Researcher: The target is a GerMN domain-containing protein from a Sphingobacteriales bacterium: MKKLFYIFTAISVLSCSNNADNNANEPVTNDTLAFGENAGDTLYFWNVNNEKSTRTKVLTDEVSNPNVQAIINGLNMVYPDILIRFSNITNDTLNVSIPQSEKLTQQIGTSGAAQFFATACVNLFEAHGINYIHFDFTAGDHAKPGIFSRQQFADIKEVK

The starting design is an 87-residue minibinder: MENPMRNLYGATLEEIKEAIEEMKEEIAKENPEAGEILEKILKYMDKGDMEKVKEELEKLKKFGSKDPKIKAFLLRVLVAMYENLEN

Structure prediction before any mutation:
């Protein structure tokens, strides 16, 4: 059993405390950032092949600065069993959670988890001002919580 | 009723076809032209003509800009098709 699992359990206790203090802020922040429903016609999506290090733009609208919630909404449409929730942005780090992580950590294998994170990160890094993404969830056999940098995906090349 | 925007990641081509059939009736009620395009997609899938399927899917984009349901459907179908045809 990895020690990161216990560390994120303790963060869950802190999240309960923060949720008590931050529930009004986080729900209001999520409502303010819920532009995805109001901006749903401006979303575009990158389909990523992690093994080939390629990305293809599935919807080619000319959205130059999509907001984070709109990107999360698109990811959740593609992966409805692995829901990402916005938590906050601290400096240039986007913090998100995956409240129901069992599909990600137990059911799609290590390659599937890597493919999910590559797709999620490549799309989320379309938001301006984000250089790191922190995923918070309960660790499992094939995935653990962690931080991804924009540079980790710099090698993924656009193809048609 | 279950969500008509069914989960398509990891879907087979037959499951993608079933999803298109389910959504066609709902989409065609409000947008008959989009419904006709979906009929062509199903026909070309039956023939295995995936180039024509891609061409017809591109025609649906103009309806997706004003209809979030069509955009979400397009997103799921295109991602699933790319997973089946290019991997």
């Amino acid at each position: 059993m990895k020690k990161l699992f216990y560390i994120f359990t303790a963060i869950s206790v802190l999240s309960c405390s923060n949720n008590a203090d931050n529930n009004a802020n986080e729900p209001v922040t999520n409502d303010t950032l819920a532009f995805g429903e109001n901006a749903g016609d401006t979303l575009y999506f990158w389909n990523v092949n992690n093994e080939k290090s390629t990305r293809t733009k599935v919807l080619t609208d000319e959205v130059s600065n999509p907001n984070v919630q709109a990107i999360i909404n698109g990811l959740n449409m593609v992966y409805p069993d692995i829901l990402i929730r916005f938590s906050n942005i601290t400096n240039d780090t986007l913090n998100v959670s995956i409240p129901q992580s069992e599909k990600l950590t137990q059911q799609i294998g290590t390659s599937g988890a890597a493919q999910f994170f590559a797709t999620a990160c490549v799309n989320l890094f379309e938001a301006h001002g984000i250089n790191y993404i922190h995923f918070d969830f309960t660790a499992g056999d094939h995935a653990k919580p962690g931080i991804f940098s924009r540079q980790q995906f710099a090698d993924i090349k656009e193809v048609k | 009723m279950e969500n008509p925007m069914r989960n398509l990641y990891g879907a087979t081509l037959e499951e993608i076809k079933e999803a298109i059939e389910e959504m066609k009736e709902e989409i065609a009620k409000e947008n008959p032209e989009a419904g006709e395009i979906l009929e062509k997609i199903l026909k070309y899938m039956d023939k295995g003509d995936m180039e024509k399927v891609k061409e017809e899917l591109e025609k649906l984009k103009k309806f997706g800009s004003k209809d979030p349901k069509i955009k979400a459907f397009l997103l799921r179908v295109l991602v699933a098709m790319y997973e089946n045809l290019e991997n």

How does it sit on the target?

Modeller: It has no reliably predicted placement. All structures and outcomes here are computed rather than measured, with each sequence change judged by its predicted interface.

Researcher: The first round is N7Y/L75S, in a binder loop and helix 4, where neither residue has a defined contact. Would it hold the target more firmly?

Modeller: No, less firmly, by prediction, so the start remains the incumbent, our best design so far. With neither design settled on the target, contacts cannot explain the difference.

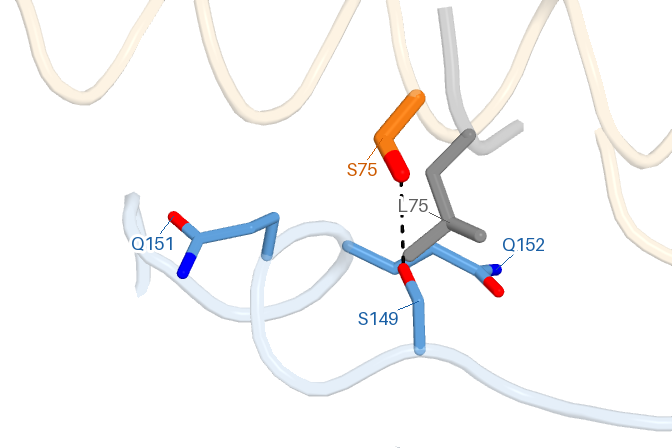
L75S near target S149, Q151 and Q152, with the old binder laid onto the new pose; old side chains are gray, new ones orange and target residues blue. In every panel, a dashed line is a polar contact in that particular model; the text goes by what most predictions agree on, which may be fewer bonds.

Researcher: Next is N7G/Y82A, in the same loop and helix, again without known contacts. Does it hold on as well as the start?

Modeller: Yes, and far better in the prediction, so it becomes the incumbent. A pose emerges, with binder A82 against target N47 and G7 grazing target V78 and P80. Smaller side chains may let the binder approach, though either replacement could be responsible.

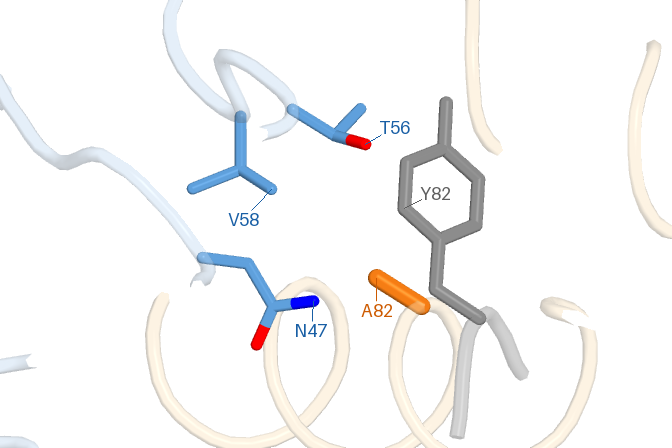
Y82A with target N47, T56 and V58.

Researcher: In helix 4, V79 packs against target F45 and V78, and A82 against N47. Does V79R/A82V affect binding?

Modeller: It seems to: predicted binding weakens greatly, and the pose becomes uncertain. Arginine brings charge to a hydrophobic patch, while valine might crowd position 82.

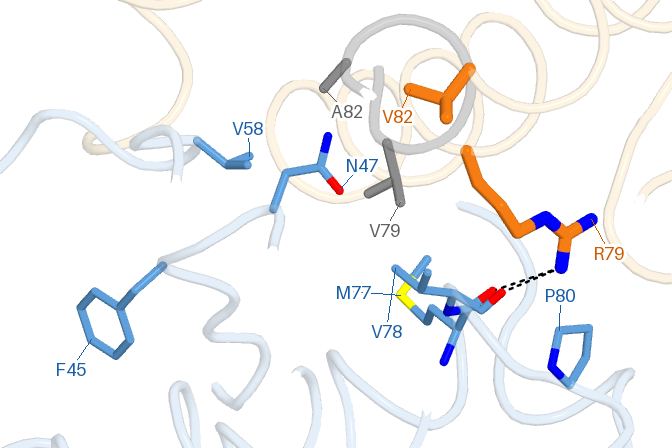
V79R/A82V with target F45, N47 and V78.

Researcher: On that helix, L75 contacts target F45, G74, M77 and V78. R76 rests on M77 and hydrogen-bonds to its backbone. Does L75S/R76I bind less or more avidly?

Modeller: Far less avidly, as modelled, with no dependable placement. Serine probably cannot fill leucine's hydrophobic seat, and isoleucine's side chain cannot donate arginine's hydrogen bond.

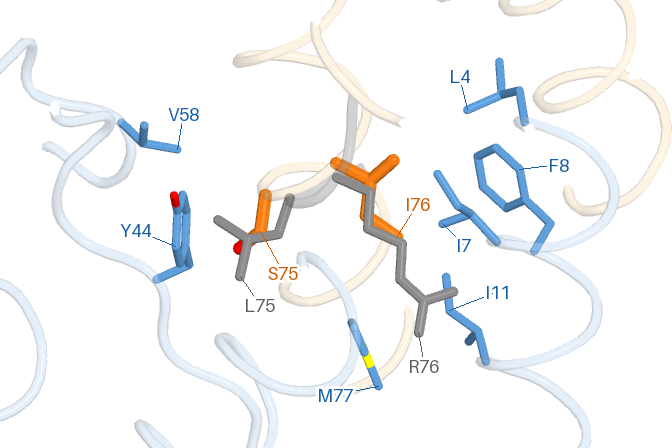
L75S/R76I with target residues including Y44, V58 and M77.

Researcher: Does L75D/A82G, changing that same leucine and the alanine against target N47, disrupt association?

Modeller: Yes, predicted association is severely disrupted, and no clear pose survives. Burying aspartate among nonpolar groups is likely costly, and glycine may also loosen the helix.

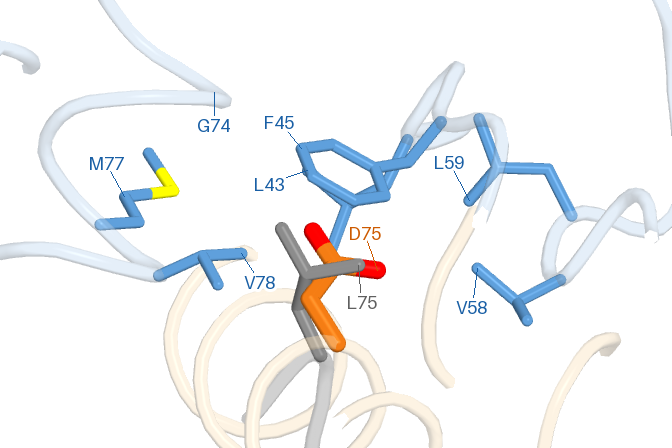
L75D with target F45, G74, M77 and V78, the variant laid onto the earlier design's pose.

Researcher: A72, also in helix 4, lies against target M77. Would A72N grip more firmly?

Modeller: No, the predicted grip is far weaker. This replacement alone unsettles the pose, suggesting that a larger, polar side chain fits poorly against the methionine.

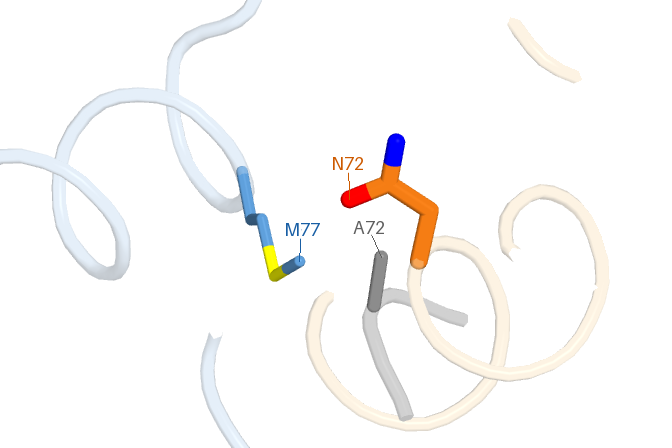
A72N with target M77.

Researcher: L85, near the end of helix 4, makes no lasting target contact. Does L85A hold on as well?

Modeller: Yes, and better, in the model, making it the incumbent. Alanine makes no lasting contact either, but its neighbour E86 gains a hydrogen bond to target N47. The smaller residue may let the helix end settle differently.

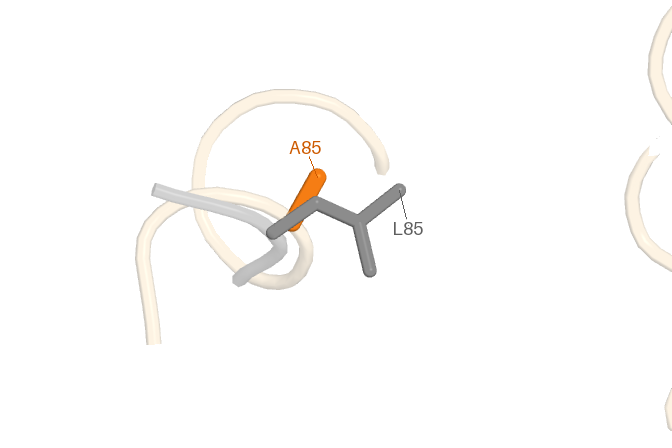
L85A, with no target residue close enough to draw.

Researcher: Neither A28 in helix 1 nor P68 in helix 4 steadily touches the target. Does A28K/P68R affect binding?

Modeller: It seems to: predicted binding improves, and both are carried forward. R68 forms a salt bridge with target D41, while K28 has no steady contact. The charge pair is a plausible cause, as is removing proline from a helix, but neither replacement is tested alone.

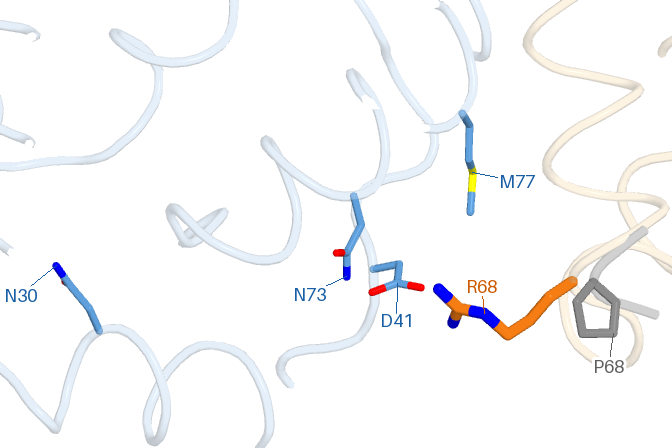
P68R with target D41, N73 and M77.

Researcher: E86, on helix 4, hydrogen-bonds to target N47 and N49, packs against N49, and has a backbone hydrogen bond with K52. Is E86I less or more avid?

Modeller: Much less avid, by prediction. Isoleucine keeps none of those contacts. Binder L74 also leaves target L59, although R76 picks up P80. The glutamate's polar network probably anchors this end of the helix.

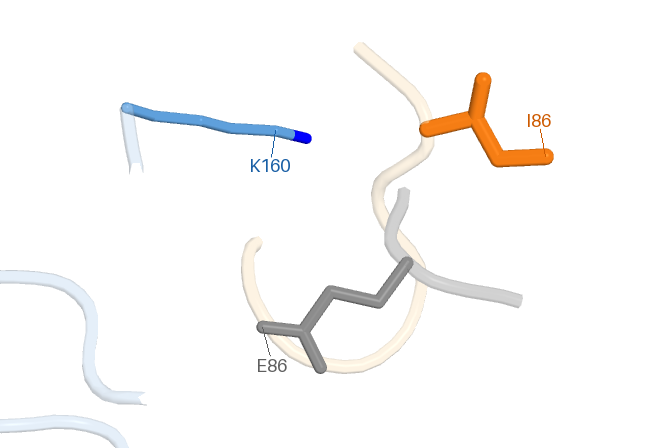
E86I with target K160, the old binder laid onto the new pose.

Researcher: E83, on the same helix, only brushes target N47. Does E83Q disrupt association?

Modeller: No, predicted association is about the same, and the incumbent stays. Glutamine hydrogen-bonds to N47, but an extra bond need not pay, perhaps because water serves these polar groups equally well.

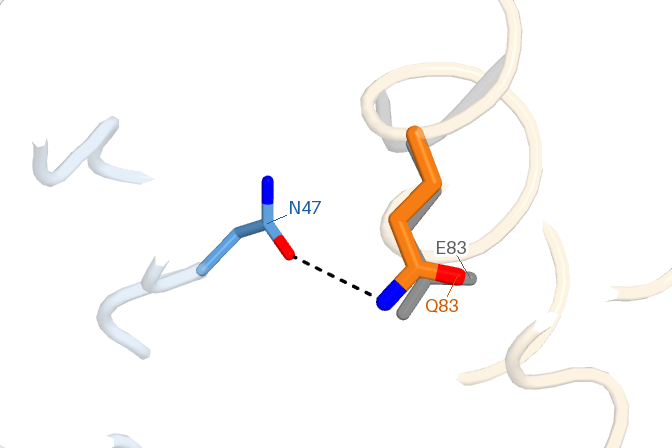
E83Q with target N47.

Researcher: Loop residue Y9 packs against target Y79 and D81 and hydrogen-bonds to D81. K61 in helix 3 rests on target L59, and K71 in helix 4 on M77. Would Y9A/K61E/K71R hold more firmly?

Modeller: No, far less firmly in the prediction, and the binder shifts. A9 keeps only Y79, E61 still meets L59, and R71 skims target D41, T42, L43 and M77. Losing the tyrosine's ring and hydroxyl may matter, but the three effects cannot be separated.

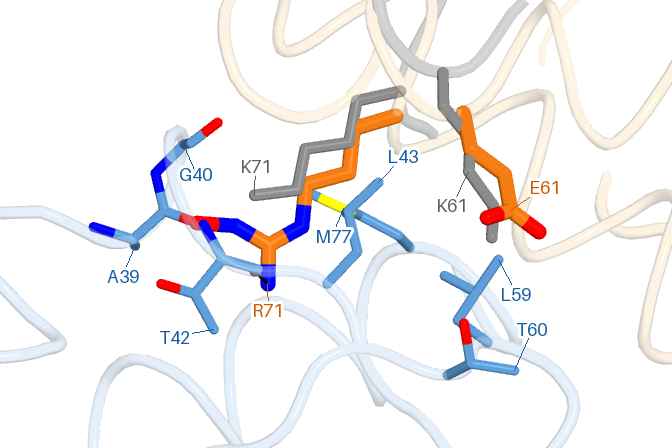
K71R and K61E with target T42, L43, L59 and M77.

Researcher: Loop residue R6 grazes target P80, and G64 in helix 3 has no steady contact. Does R6K/G64P hold on as well?

Modeller: No, it is predicted to hold far less well. K6 grazes target D81, and P64 has no steady contact. The pose moves: binder K61 gains target V58, but Y9 loses D81 and L74 loses L59. Proline may distort helix 3, disturbing contacts at a distance.

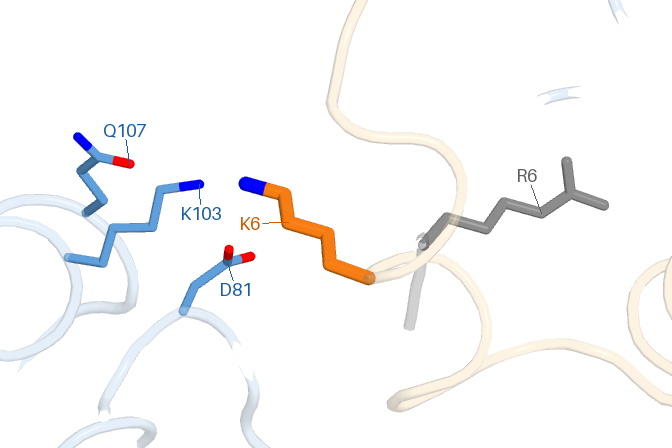
R6K with target D81, K103 and Q107, the old binder laid onto the new pose.

Researcher: Does Y9M/A82V affect binding? It changes the tyrosine on target Y79 and D81, and the alanine on N47.

Modeller: It seems to: modelled binding weakens sharply. M9 touches target Y79 and I108 but not D81, while V82 touches N47 and T56. Binder R76 trades its packing on M77 for P80, and E86 loses its bond to N47. The new packing apparently cannot make up for the lost hydrogen bonds.

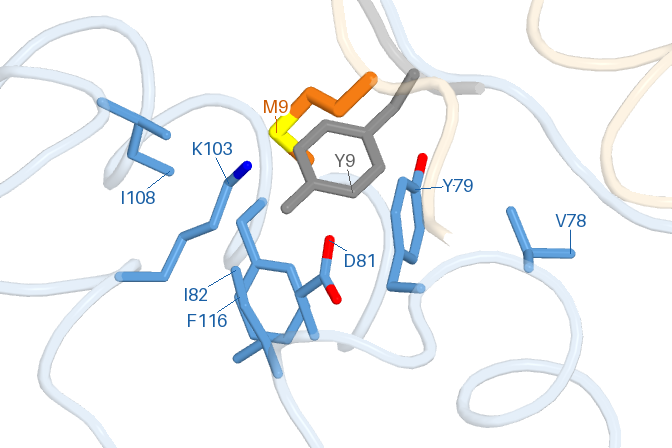
Y9M with target Y79, D81 and I108.

Researcher: V79 sits on target F45 and V78, and E86 bonds with N47, N49 and K52. Is V79W/E86T less or more avid?

Modeller: Far less avid, as computed. Tryptophan reaches target F45, W46, N47, V78 and T119, but the binder shifts and its K61 and L74 both leave L59. T86 keeps only the backbone bond with K52. The ring may be too bulky, and threonine too short.

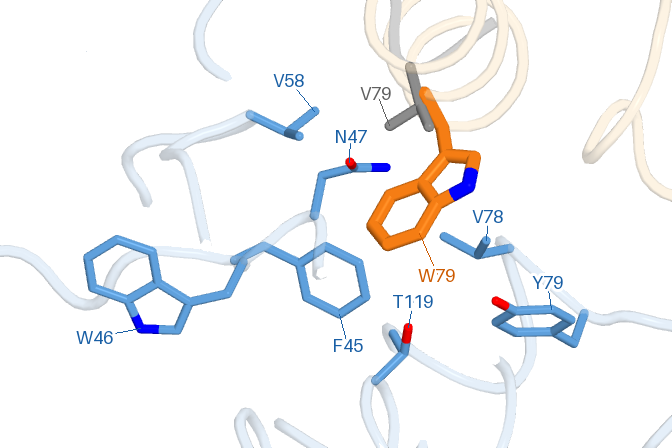
V79W with target F45, W46, V78 and T119, the old binder laid onto the new pose.

Researcher: Does R76I/V79N disrupt association? These are the arginine bonded to target M77 and the valine on F45 and V78.

Modeller: Yes, severely in the prediction, leaving no trustworthy pose. A hydrogen-bond donor disappears and a polar amide lands on a hydrophobic patch; either could be responsible.

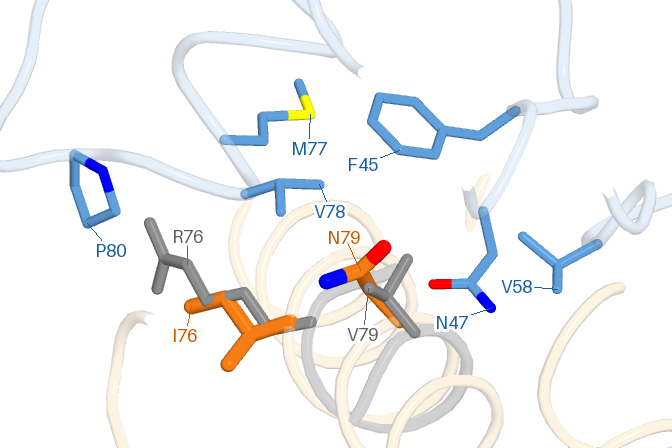
R76I/V79N with target F45, M77 and V78, the variant laid onto the earlier design's pose.

Researcher: Back to E83, lightly touching target N47. Would E83K hold more firmly?

Modeller: No, much less firmly, by prediction. Lysine hydrogen-bonds to the backbone of target V48, while binder Y9 loses D81 and K61 loses L59. Since glutamine is tolerated, the trouble is probably lysine's positive charge or reach rather than the missing acid.

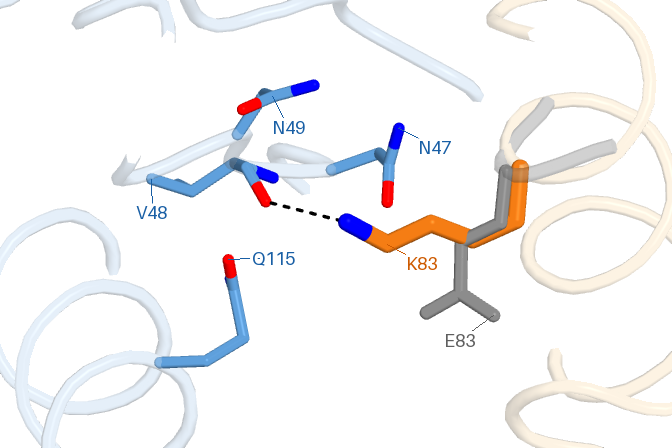
E83K with target N47, V48 and N49.

Researcher: In the binder's opening loop, E2 has no steady contact and M5 grazes target P80, while E83 on helix 4 brushes N47. Does E2N/M5E/E83Q hold on as well?

Modeller: Yes, and better, as predicted, so it becomes the incumbent. The new residues touch much what the old ones did, and A82 loses its packing on N47, so contacts don't explain the gain. E83Q alone changes little, which points to the loop replacements or the combination.

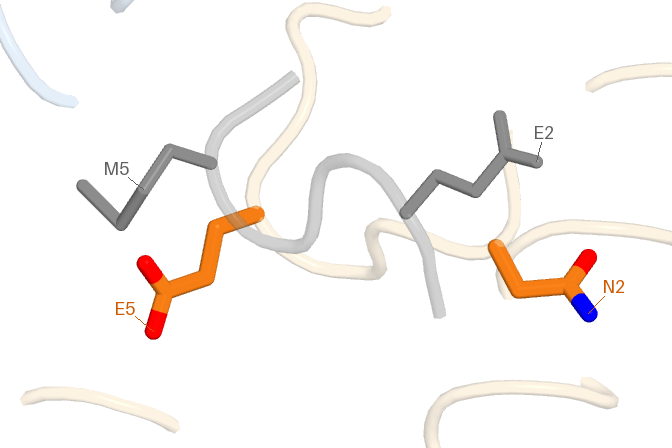
E2N/M5E, with no target residue close enough to draw.

Researcher: Which design is best overall?

Modeller: That one, carrying E2N/M5E/N7G/A28K/P68R/Y82A/E83Q/L85A. It has a confident modelled interface and is predicted to bind far better than the start: MNNPERGLYGATLEEIKEAIEEMKEEIKKENPEAGEILEKILKYMDKGDMEKVKEELEKLKKFGSKDRKIKAFLLRVLVAMAQNAEN

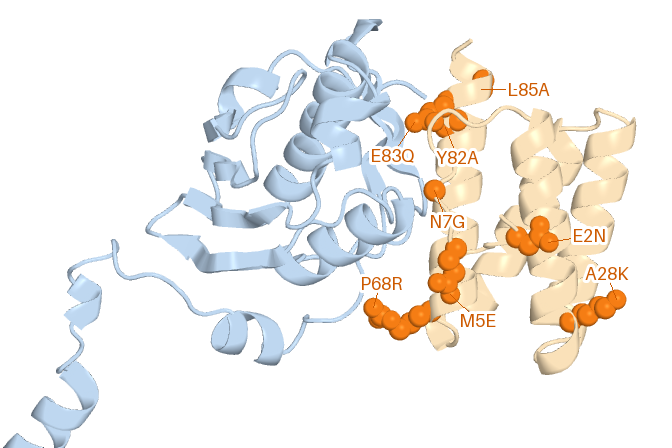
The final complex, with the target pale blue, the binder pale orange and side chains that differ from the start as orange spheres.

Researcher: What does this target want from a binder?

Modeller: The predictions favor a helix laying nonpolar side chains across target F45, V58, L59, M77 and V78. Binder A72 meets M77, L75 sits centrally, V79 covers F45 and V78, and L74 and L78 lie against L59, with K61 joining from helix 3.

Around that core, they favor matched polar partners: arginine at 68 for target D41, arginine at 76 for the M77 backbone, glutamate at 86 for N47 and N49, and tyrosine at 9 for Y79 and D81. Alanine suits 82 and 85, and glutamate or glutamine suits 83.

The clearest things to avoid, each tested alone, are asparagine at 72, isoleucine at 86 and lysine at 83. Combined replacements also argue against polar or charged residues at 75 and 79, tryptophan at 79, valine at 82 and proline in helix 3. In these predictions, a new contact seldom pays when established ones are lost.